# Carbon monoxide dehydrogenase minibinder: sequence changes at the interface

Target, bacterial carbon monoxide dehydrogenase (possibly one domain of it): MAHEVTLSRRVPAPPAVVWEVVTDLEQAPRRLSQVTDLQVMTDGPYAVGTRWRETRRMMGASDTQELVVVENDPLRRTVTEAVDASTTYRTELLLESLDESAGTLLTVTFSATVDDPTRLHRLALRVVGPLGLKLTERSLRTELDDIAAAAEQLQR

Starting design, an 85-residue minibinder and the first current lead: LIIIPVDGDGNPIPPDDVDDDDAVIYVDDDDDDDIDDVIVIIYPDEDDDDDQNIIIYYDDGYIVTYKMPKPDNAEEIIEVILLLL

Computed backbone of the complex, before any changes:
Amino acid sequence: MAHEVTLSRRVPAPPAVVWEVVTDLEQAPRRLSQVTDLQVMTDGPYAVGTRWRETRRMMGASDTQELVVVENDPLRRTVTEAVDASTTYRTELLLESLDESAGTLLTVTFSATVDDPTRLHRLALRVVGPLGLKLTERSLRTELDDIAAAAEQLQR
Amino acid sequence: LIIIPVDGDGNPIPPDDVDDDDAVIYVDDDDDDDIDDVIVIIYPDEDDDDDQNIIIYYDDGYIVTYKMPKPDNAEEIIEVILLLL
């Protein structure tokens, strides 16, 4: 079973602008404060199968992961995955147009699925897992705030 | 922060009527001061009876849903909520 966290916030920019920020991987190190380096590994536009290696720094620690787009519905939804050992990390970004105000409701869903967990592993998830989800929520909040700020800046 | 158990329709349940094995929804609805004003809703995951969903409406406009395994008792639930806040 996976732990999951979902965050939603409003962005005062239309979905097309938000989508540009989310999918312009080359600009991510300049726009996302937690991303220190990003190397696109595939050719072509952002689409299913796009892969990149991304280095993030949080609280003085750095981690590098390889991500791949596994689902993509332009201007509306994109899903990426990273695999680390027996854990699959899945991130969904959903963009929904808000009413007549031309804003976007930006929703991220993050989950981690552990293949074949032991009983001890499940007990650890019950105690340590909430802290991990809280730390993940803080990281995703920062990322959505950065996306919103970049989107607002683009439409000026 | 006040945690109020609710039934499936969102109605408060007296504490003596709460069943630990059933769907129990906890609601905290006293916010709007100069401190962290949050509303917390807890309900079991219908597809996995070992899991629960915790929805927190943070005062900065974020709505966050955490899906995690159920704690063993009410004291652990409170500790989890405080950690998430």

Structures and binding outcomes alike are computed here, not measured, and any of them could be mistaken.

## Y66F/L83I

This variant changed Tyr66 to Phe and Leu83 to Ile in the binder. The modelled interface improved, and both changes were carried into the current lead. Residue 66 sits on the binder's fifth strand. As Tyr and as Phe it lay against the target's Val5, Leu133 and Glu137. Residue 83, on the binder's helix, kept its contacts with the target's Pro130 and Leu131, while the neighbouring Leu84 newly reached Pro130. Tyr66 had no hydrogen bond to the target through its hydroxyl, so losing that polar group probably cost little in a largely greasy spot. The two changes were not separated.

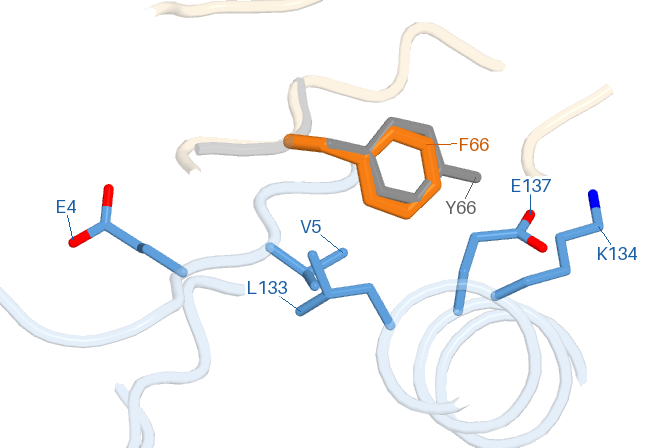
Y66F with the old side chain in gray, the new one in orange and the target's residues, including Val5, Leu133 and Glu137, in blue. Here and below, any dashes link polar atoms that lie close in one sampled model; the text goes by what most predictions agree on, which may be fewer bonds.

## D48Y/I63M/V80I/L84F

This variant changed a loop residue, Asp48, to Tyr, a strand residue, Ile63, to Met, and two helix residues, Val80 to Ile and Leu84 to Phe. It is expected to be a far weaker binder, and the current lead stayed as it was. In the lead, Val80 and Leu84 both lay against the target's Pro130, Leu84's backbone hydrogen-bonded to Lys134, and Ile63 paired backbone to backbone with the target's Ser8. Asp48 only grazed Met1. The model could not place the new variant reliably, so its contacts can't be read. Extra bulk on the helix may have crowded Pro130, but four changes came together and none can be singled out.

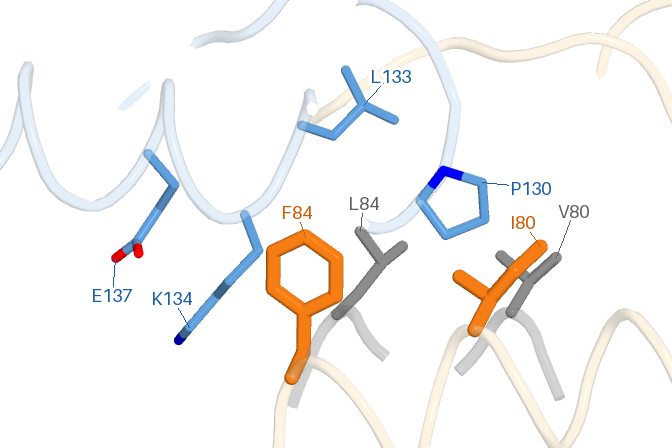
L84F and V80I near the target's Pro130, Leu133, Lys134 and Glu137.

## I2K/D20V

Here Ile2, on the binder's first strand, became Lys, and Asp20, in a loop, became Val. The modelled interface improved, and both changes joined the current lead. Neither position had a lasting contact with the target before or after, and no contact elsewhere was recorded as gained or lost. The interface therefore doesn't explain the gain. An effect on the binder's own fold is possible, but nothing here tests it.

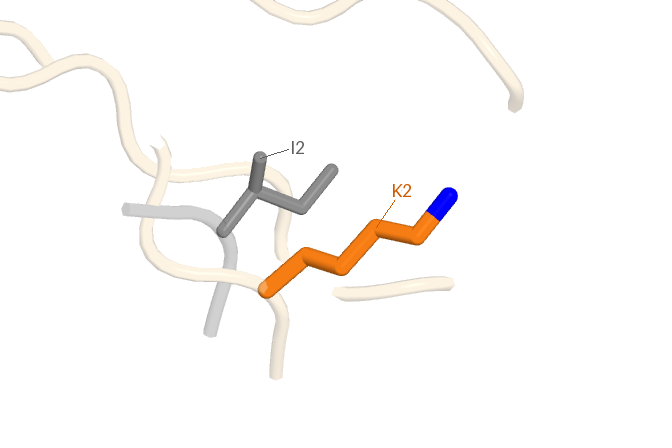
I2K, with the old binder laid onto the new pose and no target residue close enough to be drawn.

## D60R/Y62F/V64K/E76I

Four binder residues changed: Asp60 to Arg, Tyr62 to Phe, Val64 to Lys and Glu76 to Ile. The modelled interface deteriorated sharply, and the lead was kept. Asp60 had formed a salt bridge with the target's Arg141. Tyr62 had lain across Leu7, Arg9, Arg141, Leu144 and Asp145, with hydrogen bonds to Arg141's backbone and to Asp145. Val64 had touched Leu7 and Glu137, and Glu76 had made only slight contact with Arg126. No dependable pose emerged for the variant. Arg60 would set positive charge against Arg141, a likely handicap, though the other changes may share the blame.

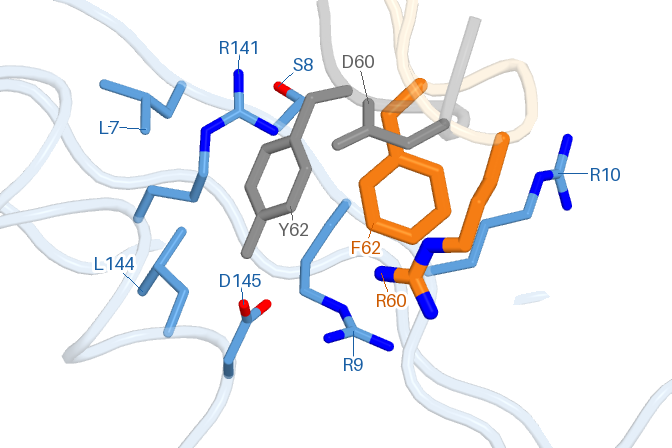
Y62F and D60R laid onto the earlier design's pose, near the target's Leu7, Arg9, Arg141, Leu144 and Asp145.

## V64F/F66H/P69V/E76T

This variant changed three positions on the binder's fifth strand, Val64 to Phe, Phe66 to His and Pro69 to Val, plus Glu76 to Thr on the helix. It is predicted to bind far more weakly, so nothing was carried forward. In the lead, Val64 met the target's Leu7 and Glu137, Phe66 met Val5, Leu133 and Glu137, and Pro69 met Met1. Glu76 had only a marginal contact with Arg126. The model gave no trustworthy placement. His is more polar than Phe and may suit the contacts with Val5 and Leu133 less well, but the variant doesn't isolate that change.

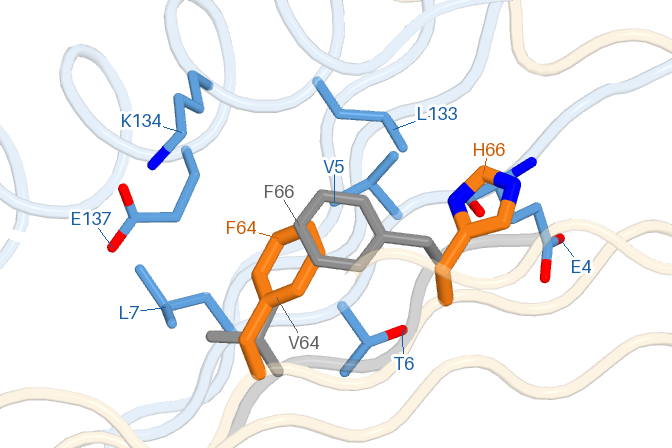
V64F and F66H near the target's Val5, Leu7, Leu133 and Glu137.

## K67F/L85E

Lys67, on the binder's fifth strand, became Phe, and Leu85, at the chain's end, became Glu. The variant is expected to be a far weaker binder, and the current lead was unchanged. Lys67 had paired backbone to backbone with the target's Glu4 and also lain against it; Leu85 had brushed Lys134. Neither new residue could be placed with confidence. Phe lacks the positive charge that Lys held beside Glu4, which may have hurt. Glu85 would put a negative charge near Lys134, which looks favourable on paper, yet the pair still did badly.

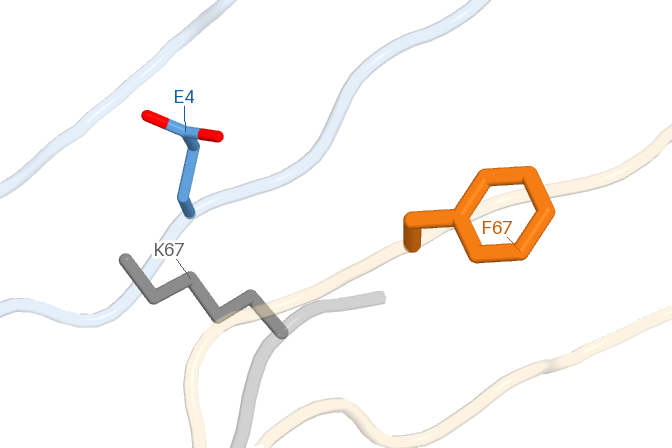
K67F laid onto the earlier design's pose, beside the target's Glu4.

## Y62R/L85Y

Here Tyr62 became Arg and Leu85 became Tyr. The modelled interface deteriorated sharply, and neither change was kept. Tyr62 was the binder's most connected residue, lying against Leu7, Arg9, Arg141, Leu144 and Asp145 of the target and hydrogen-bonding to Asp145 and to Arg141's backbone. Leu85 touched Lys134 only lightly. The variant's pose was too uncertain to show what replaced these contacts. Arg62 would add positive charge close to Arg9 and Arg141, a plausible source of trouble despite Asp145 nearby, though L85Y came with it.

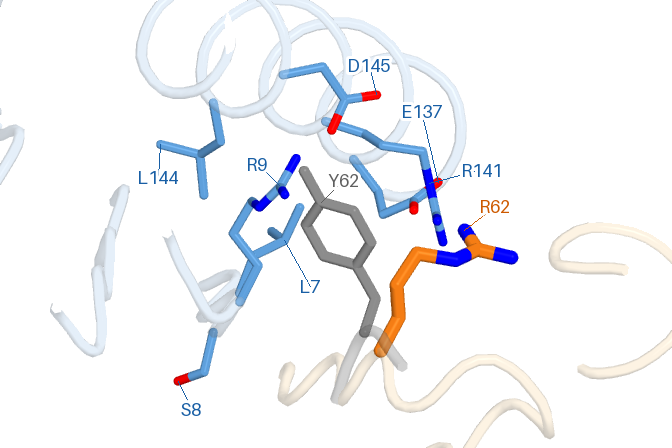
Y62R laid onto the earlier design's pose, near the target's Leu7, Arg9, Arg141, Leu144 and Asp145.

## D72E/L84R

This variant changed Asp72, in a binder loop, to Glu and Leu84, on the helix, to Arg. It is expected to bind far more weakly, and the lead stood. Asp72 had made a salt bridge with the target's Arg126. Leu84's side chain had rested on Pro130 while its backbone hydrogen-bonded to Lys134. The model found no reliable arrangement for the pair. Glu keeps Asp's charge, whereas Arg84 brings a positive charge close to Lys134, so the helix change is the easier one to suspect; the variant can't confirm it.

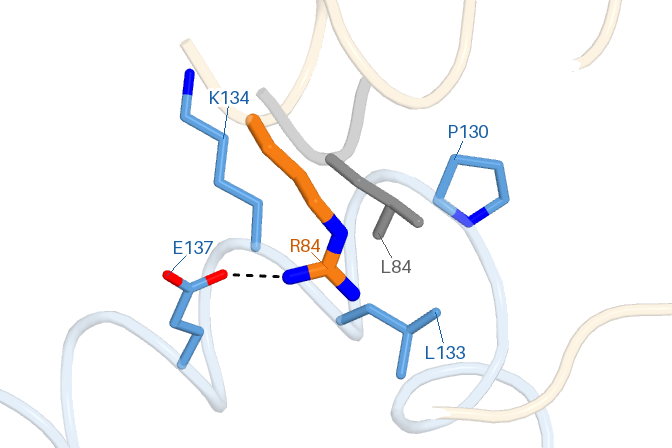
L84R near the target's Pro130, Leu133, Lys134 and Glu137.

## I83W/L84H

Two neighbouring helix residues changed, Ile83 to Trp and Leu84 to His. The modelled interface deteriorated, though less drastically than in the variants without a reliable pose, and the lead was kept. Trp83 still met the target's Pro130 but lost Leu131. His84 gave up Pro130 and the backbone hydrogen bond to Lys134, meeting Leu133 and Glu137 instead, with a hydrogen bond to Glu137. Elsewhere, Asp51 gained a hydrogen bond to His3, and Tyr58 gained contact with and a hydrogen bond to Glu137. Phe66 lost Glu137, Met68 lost Leu133, and Asp72 lost its salt bridge with Arg126. The larger Trp may have shifted the helix, trading established contacts for new polar ones.

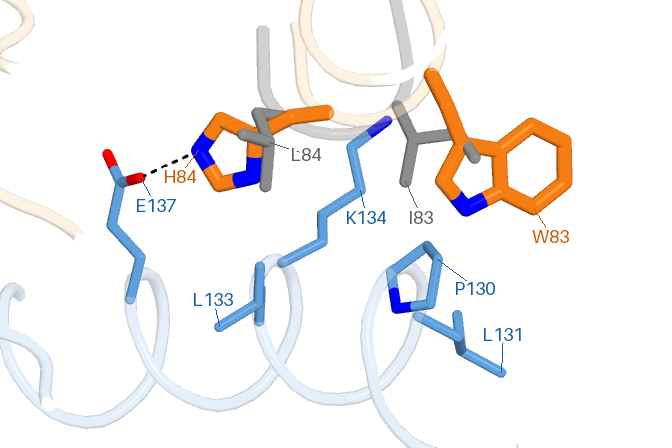
L84H and I83W near the target's Pro130, Leu131, Leu133, Lys134 and Glu137.

## Y62R/I63V/K67Q/L85Q

This variant changed Tyr62 to Arg, Ile63 to Val, Lys67 to Gln and Leu85 to Gln. It is predicted to be a far weaker binder, and the current lead remained. Tyr62's broad contacts and hydrogen bonds around the target's Arg141 and Asp145 were at stake, as were the backbone pairings of Ile63 with Ser8 and Lys67 with Glu4. Leu85 had only a slight contact with Lys134. No convincing pose was produced. Arg62 again set like charge near Arg9 and Arg141, and Gln67 lacked Lys's positive charge beside Glu4; either could matter, and four changes together leave it open.

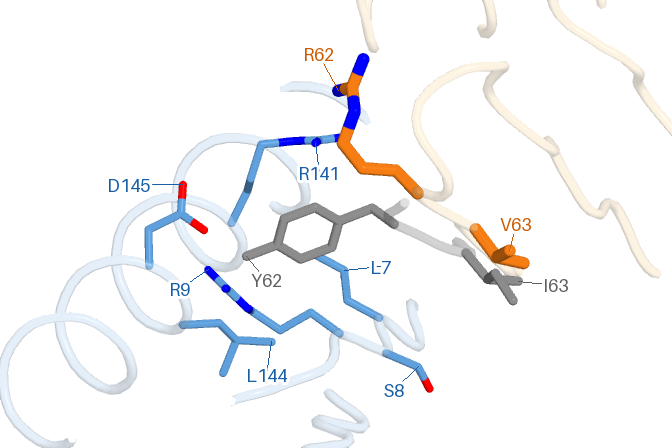
Y62R and I63V laid onto the earlier design's pose, near the target's Leu7, Ser8, Arg9, Arg141 and Asp145.

## Y62N/F66A/D72S

Here Tyr62 became Asn, Phe66 became Ala and Asp72 became Ser. The modelled interface deteriorated sharply, and the lead did not change. Each position had a clear role: Tyr62 spanned the area from Leu7 to Asp145 on the target, Phe66 lay against Val5, Leu133 and Glu137, and Asp72 bridged to Arg126. The model could not settle the variant on the target. All three replacements lack something the originals offered, whether aromatic surface or charge, so a combined loss is plausible, with no way to divide it.

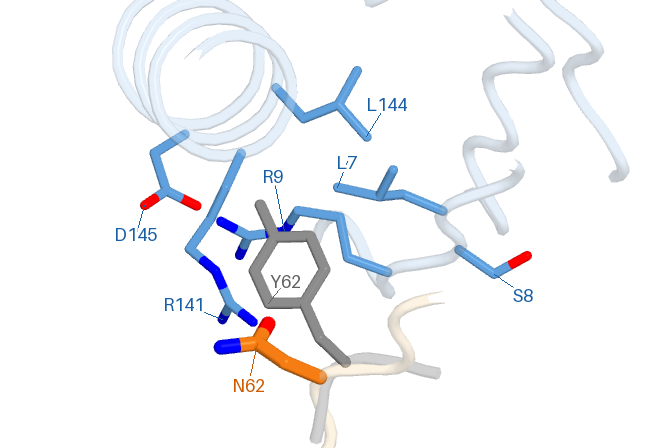
Y62N laid onto the earlier design's pose, near the target's Leu7, Arg9, Arg141, Leu144 and Asp145.

## I83G/L85V

Ile83, on the helix, became Gly, and Leu85, at the chain's end, became Val. The variant is expected to be a weaker binder, and both changes were dropped. Ile83 had lain against the target's Pro130 and Leu131; Gly83 kept only a faint contact with Lys134. Residue 85 made the same slight contact with Lys134 either way. Asp72 also lost its salt bridge with Arg126. Gly has no side chain to cover Pro130 and Leu131, which probably accounts for part of the loss.

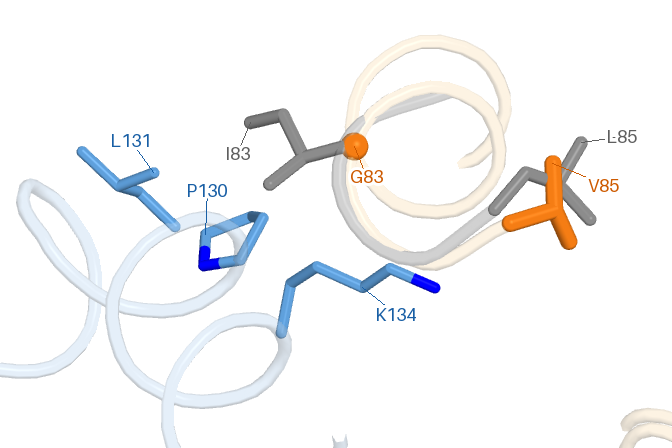
I83G and L85V near the target's Pro130, Leu131 and Lys134.

## Y58H/Y62N

This variant changed Tyr58, on the binder's fourth strand, to His and Tyr62 to Asn. It is expected to be a far weaker binder, so the lead was retained. Tyr58 had made only slight contact with the target's Lys134 and Arg141, while Tyr62 held its wide contact area and two hydrogen bonds. The new pose was not dependable. Asn is much smaller than Tyr and not aromatic, so it probably could not cover the same ground, though Y58H may have contributed.

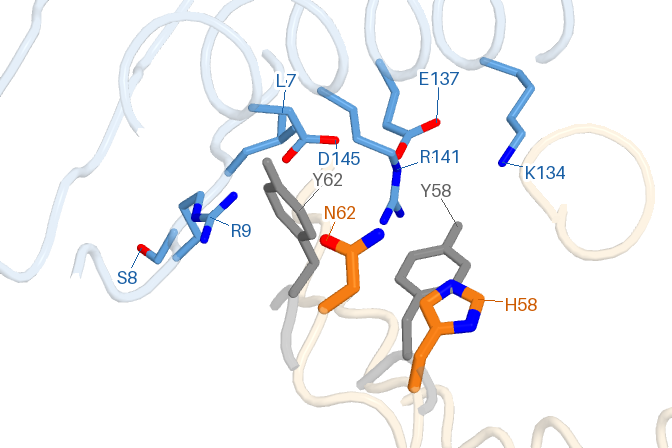
Y62N and Y58H laid onto the earlier design's pose, near the target's Leu7, Arg9, Lys134, Arg141 and Asp145.

## V64K/K67Y

Two residues on the binder's fifth strand changed, Val64 to Lys and Lys67 to Tyr. The modelled interface deteriorated sharply, and neither was carried forward. Val64 had sat against the target's Leu7 and Glu137; Lys67 had met Glu4 through its side chain and paired with it through the backbone. The model offered no credible placement. Tyr67 gives up the positive charge beside Glu4, and that may have weakened the strand's edge, but V64K is an equally open suspect.

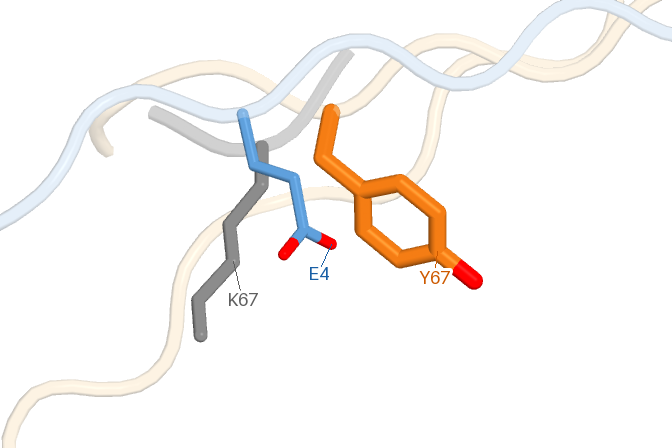
K67Y laid onto the earlier design's pose, beside the target's Glu4.

## P69S/P71L

Pro69, at the end of the fifth strand, became Ser, and Pro71, in the following loop, became Leu. The modelled interface was essentially unchanged, and the current lead stayed in place. Pro69 had rested on the target's Met1; Ser69 made only light contact with Met1 and His3. Pro71's slight contact with Arg126 disappeared. Elsewhere, Leu84 gained contact with Lys134, while Tyr62 lost Leu144. These small exchanges may have balanced out, which would suggest that this edge carries little of the predicted binding.

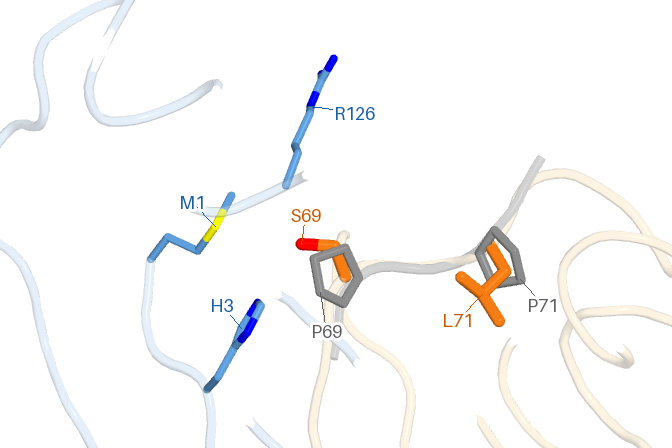
P69S and P71L near the target's Met1, His3 and Arg126.

## I3L/D22N/I63T

This variant changed Ile3, on the first strand, to Leu, Asp22, in a loop, to Asn, and Ile63, on the fifth strand, to Thr. The modelled interface improved, and all three changes entered the current lead. Positions 3 and 22 had no lasting target contact before or after. Thr63 kept the backbone pairing with the target's Ser8 that Ile63 had made. The only other shift was a loss, Asp72's salt bridge with Arg126. The contacts don't explain why the variant fared better.

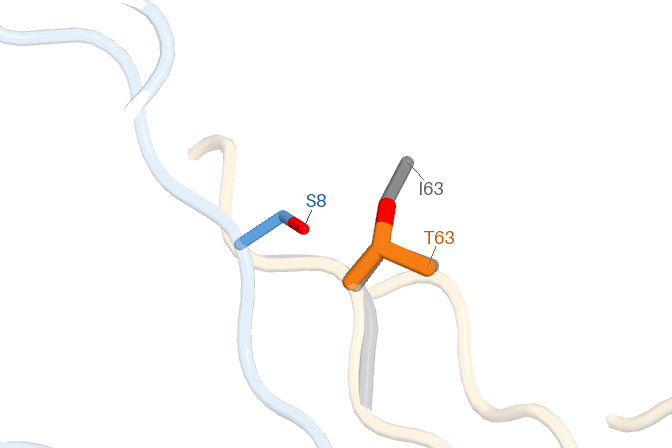
I63T beside the target's Ser8.

## Y58D/V64T

Here Tyr58 became Asp and Val64 became Thr. The variant is expected to be a weaker binder, and the lead was kept. Tyr58's slight contacts with the target's Lys134 and Arg141 vanished, and Asp58 made no lasting contact of its own. Thr64 still met Leu7 but lost Glu137. Asp72 regained its salt bridge with Arg126, yet the overall prediction still fell. Thr is more polar than Val and may sit less comfortably against Leu7, though the two changes were not tested apart.

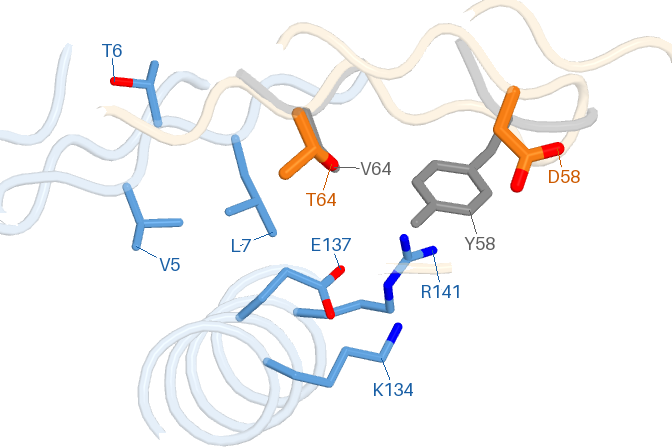
V64T and Y58D near the target's Leu7, Lys134, Glu137 and Arg141.

## D29Y/Y43K/Q52V/Y58D

This variant changed Asp29, in a loop, to Tyr, Tyr43, on the third strand, to Lys, Gln52, on the fourth strand, to Val, and Tyr58 to Asp. The modelled interface improved, and all four changes were adopted. Positions 29, 43 and 52 had no lasting contact with the target before or after. Asp58, however, now formed a salt bridge with the target's Arg141, where Tyr58 had made only slight contact, and Tyr62 gained contact with Ser8. Opposite charges offer a plausible reason for the gain, but the same Asp58 found no partner alongside V64T, and the other three changes may have helped.

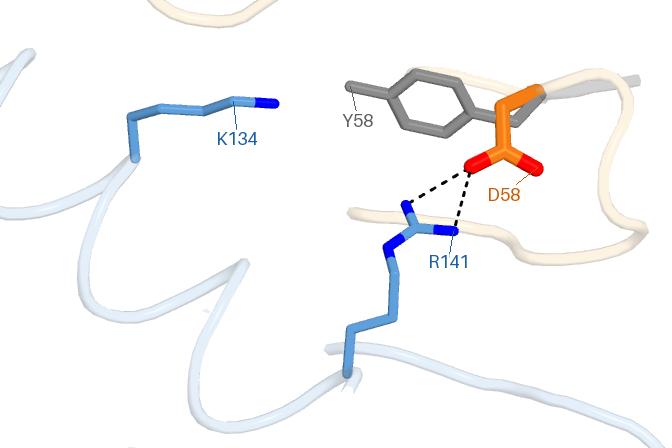
Y58D near the target's Lys134 and Arg141.

## The final lead

The last variant was the overall best, and it is predicted to be a far stronger binder than the starting design: LKLIPVDGDGNPIPPDDVDVDNAVIYVDYDDDDDIDDVIVIIKPDEDDDDDVNIIIYDDDGYTVTFKMPKPDNAEEIIEVILILL

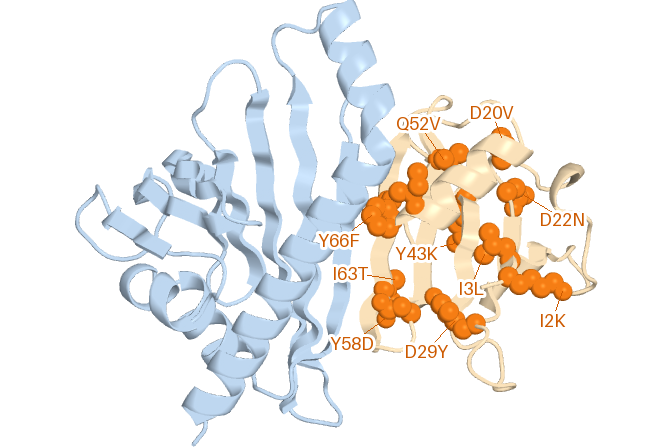
The whole final complex, with the target in pale blue, the binder in pale orange and the side chains that differ from the start as orange spheres.

## What this target wants from a binder

The predictions favor a binder whose fifth strand, residues 62 to 69, runs along the target's strand from His3 to Arg9, with a helix covering Pro130 and Lys134.

Tyr62 looks like the centre. It pairs a broad aromatic surface with hydrogen bonds to Asp145 and Arg141's backbone, and every variant with Phe, Arg or Asn there fell sharply, though always alongside other changes. Nearby, acidic side chains suit Arg141: Asp60 and Asp58 both bridge to it in the final model, though Asp58 did so in only one of its two variants.

Further along the strand, Val64 is best left small and greasy, since Phe, Lys and Thr all came with losses. Position 66 favors Phe; His and Ala appeared only in failures. Lys67 suits Glu4, and Phe, Gln and Tyr did poorly there, again in company. Position 63 contributes through its backbone, and Thr was tolerated.

On the helix, mid-sized greasy residues are favored: Ile at 83, where Trp and Gly did worse, and Leu at 84, where Phe, Arg and His did. The salt bridge from Asp72 to Arg126 seems dispensable, since the lead improved without it.

What the predictions advise against is positive charge near Arg141 or Lys134, polar or undersized replacements in the greasy contacts, and oversized groups on the helix. Several gains also came with changes far from the target, for reasons the contacts leave unexplained.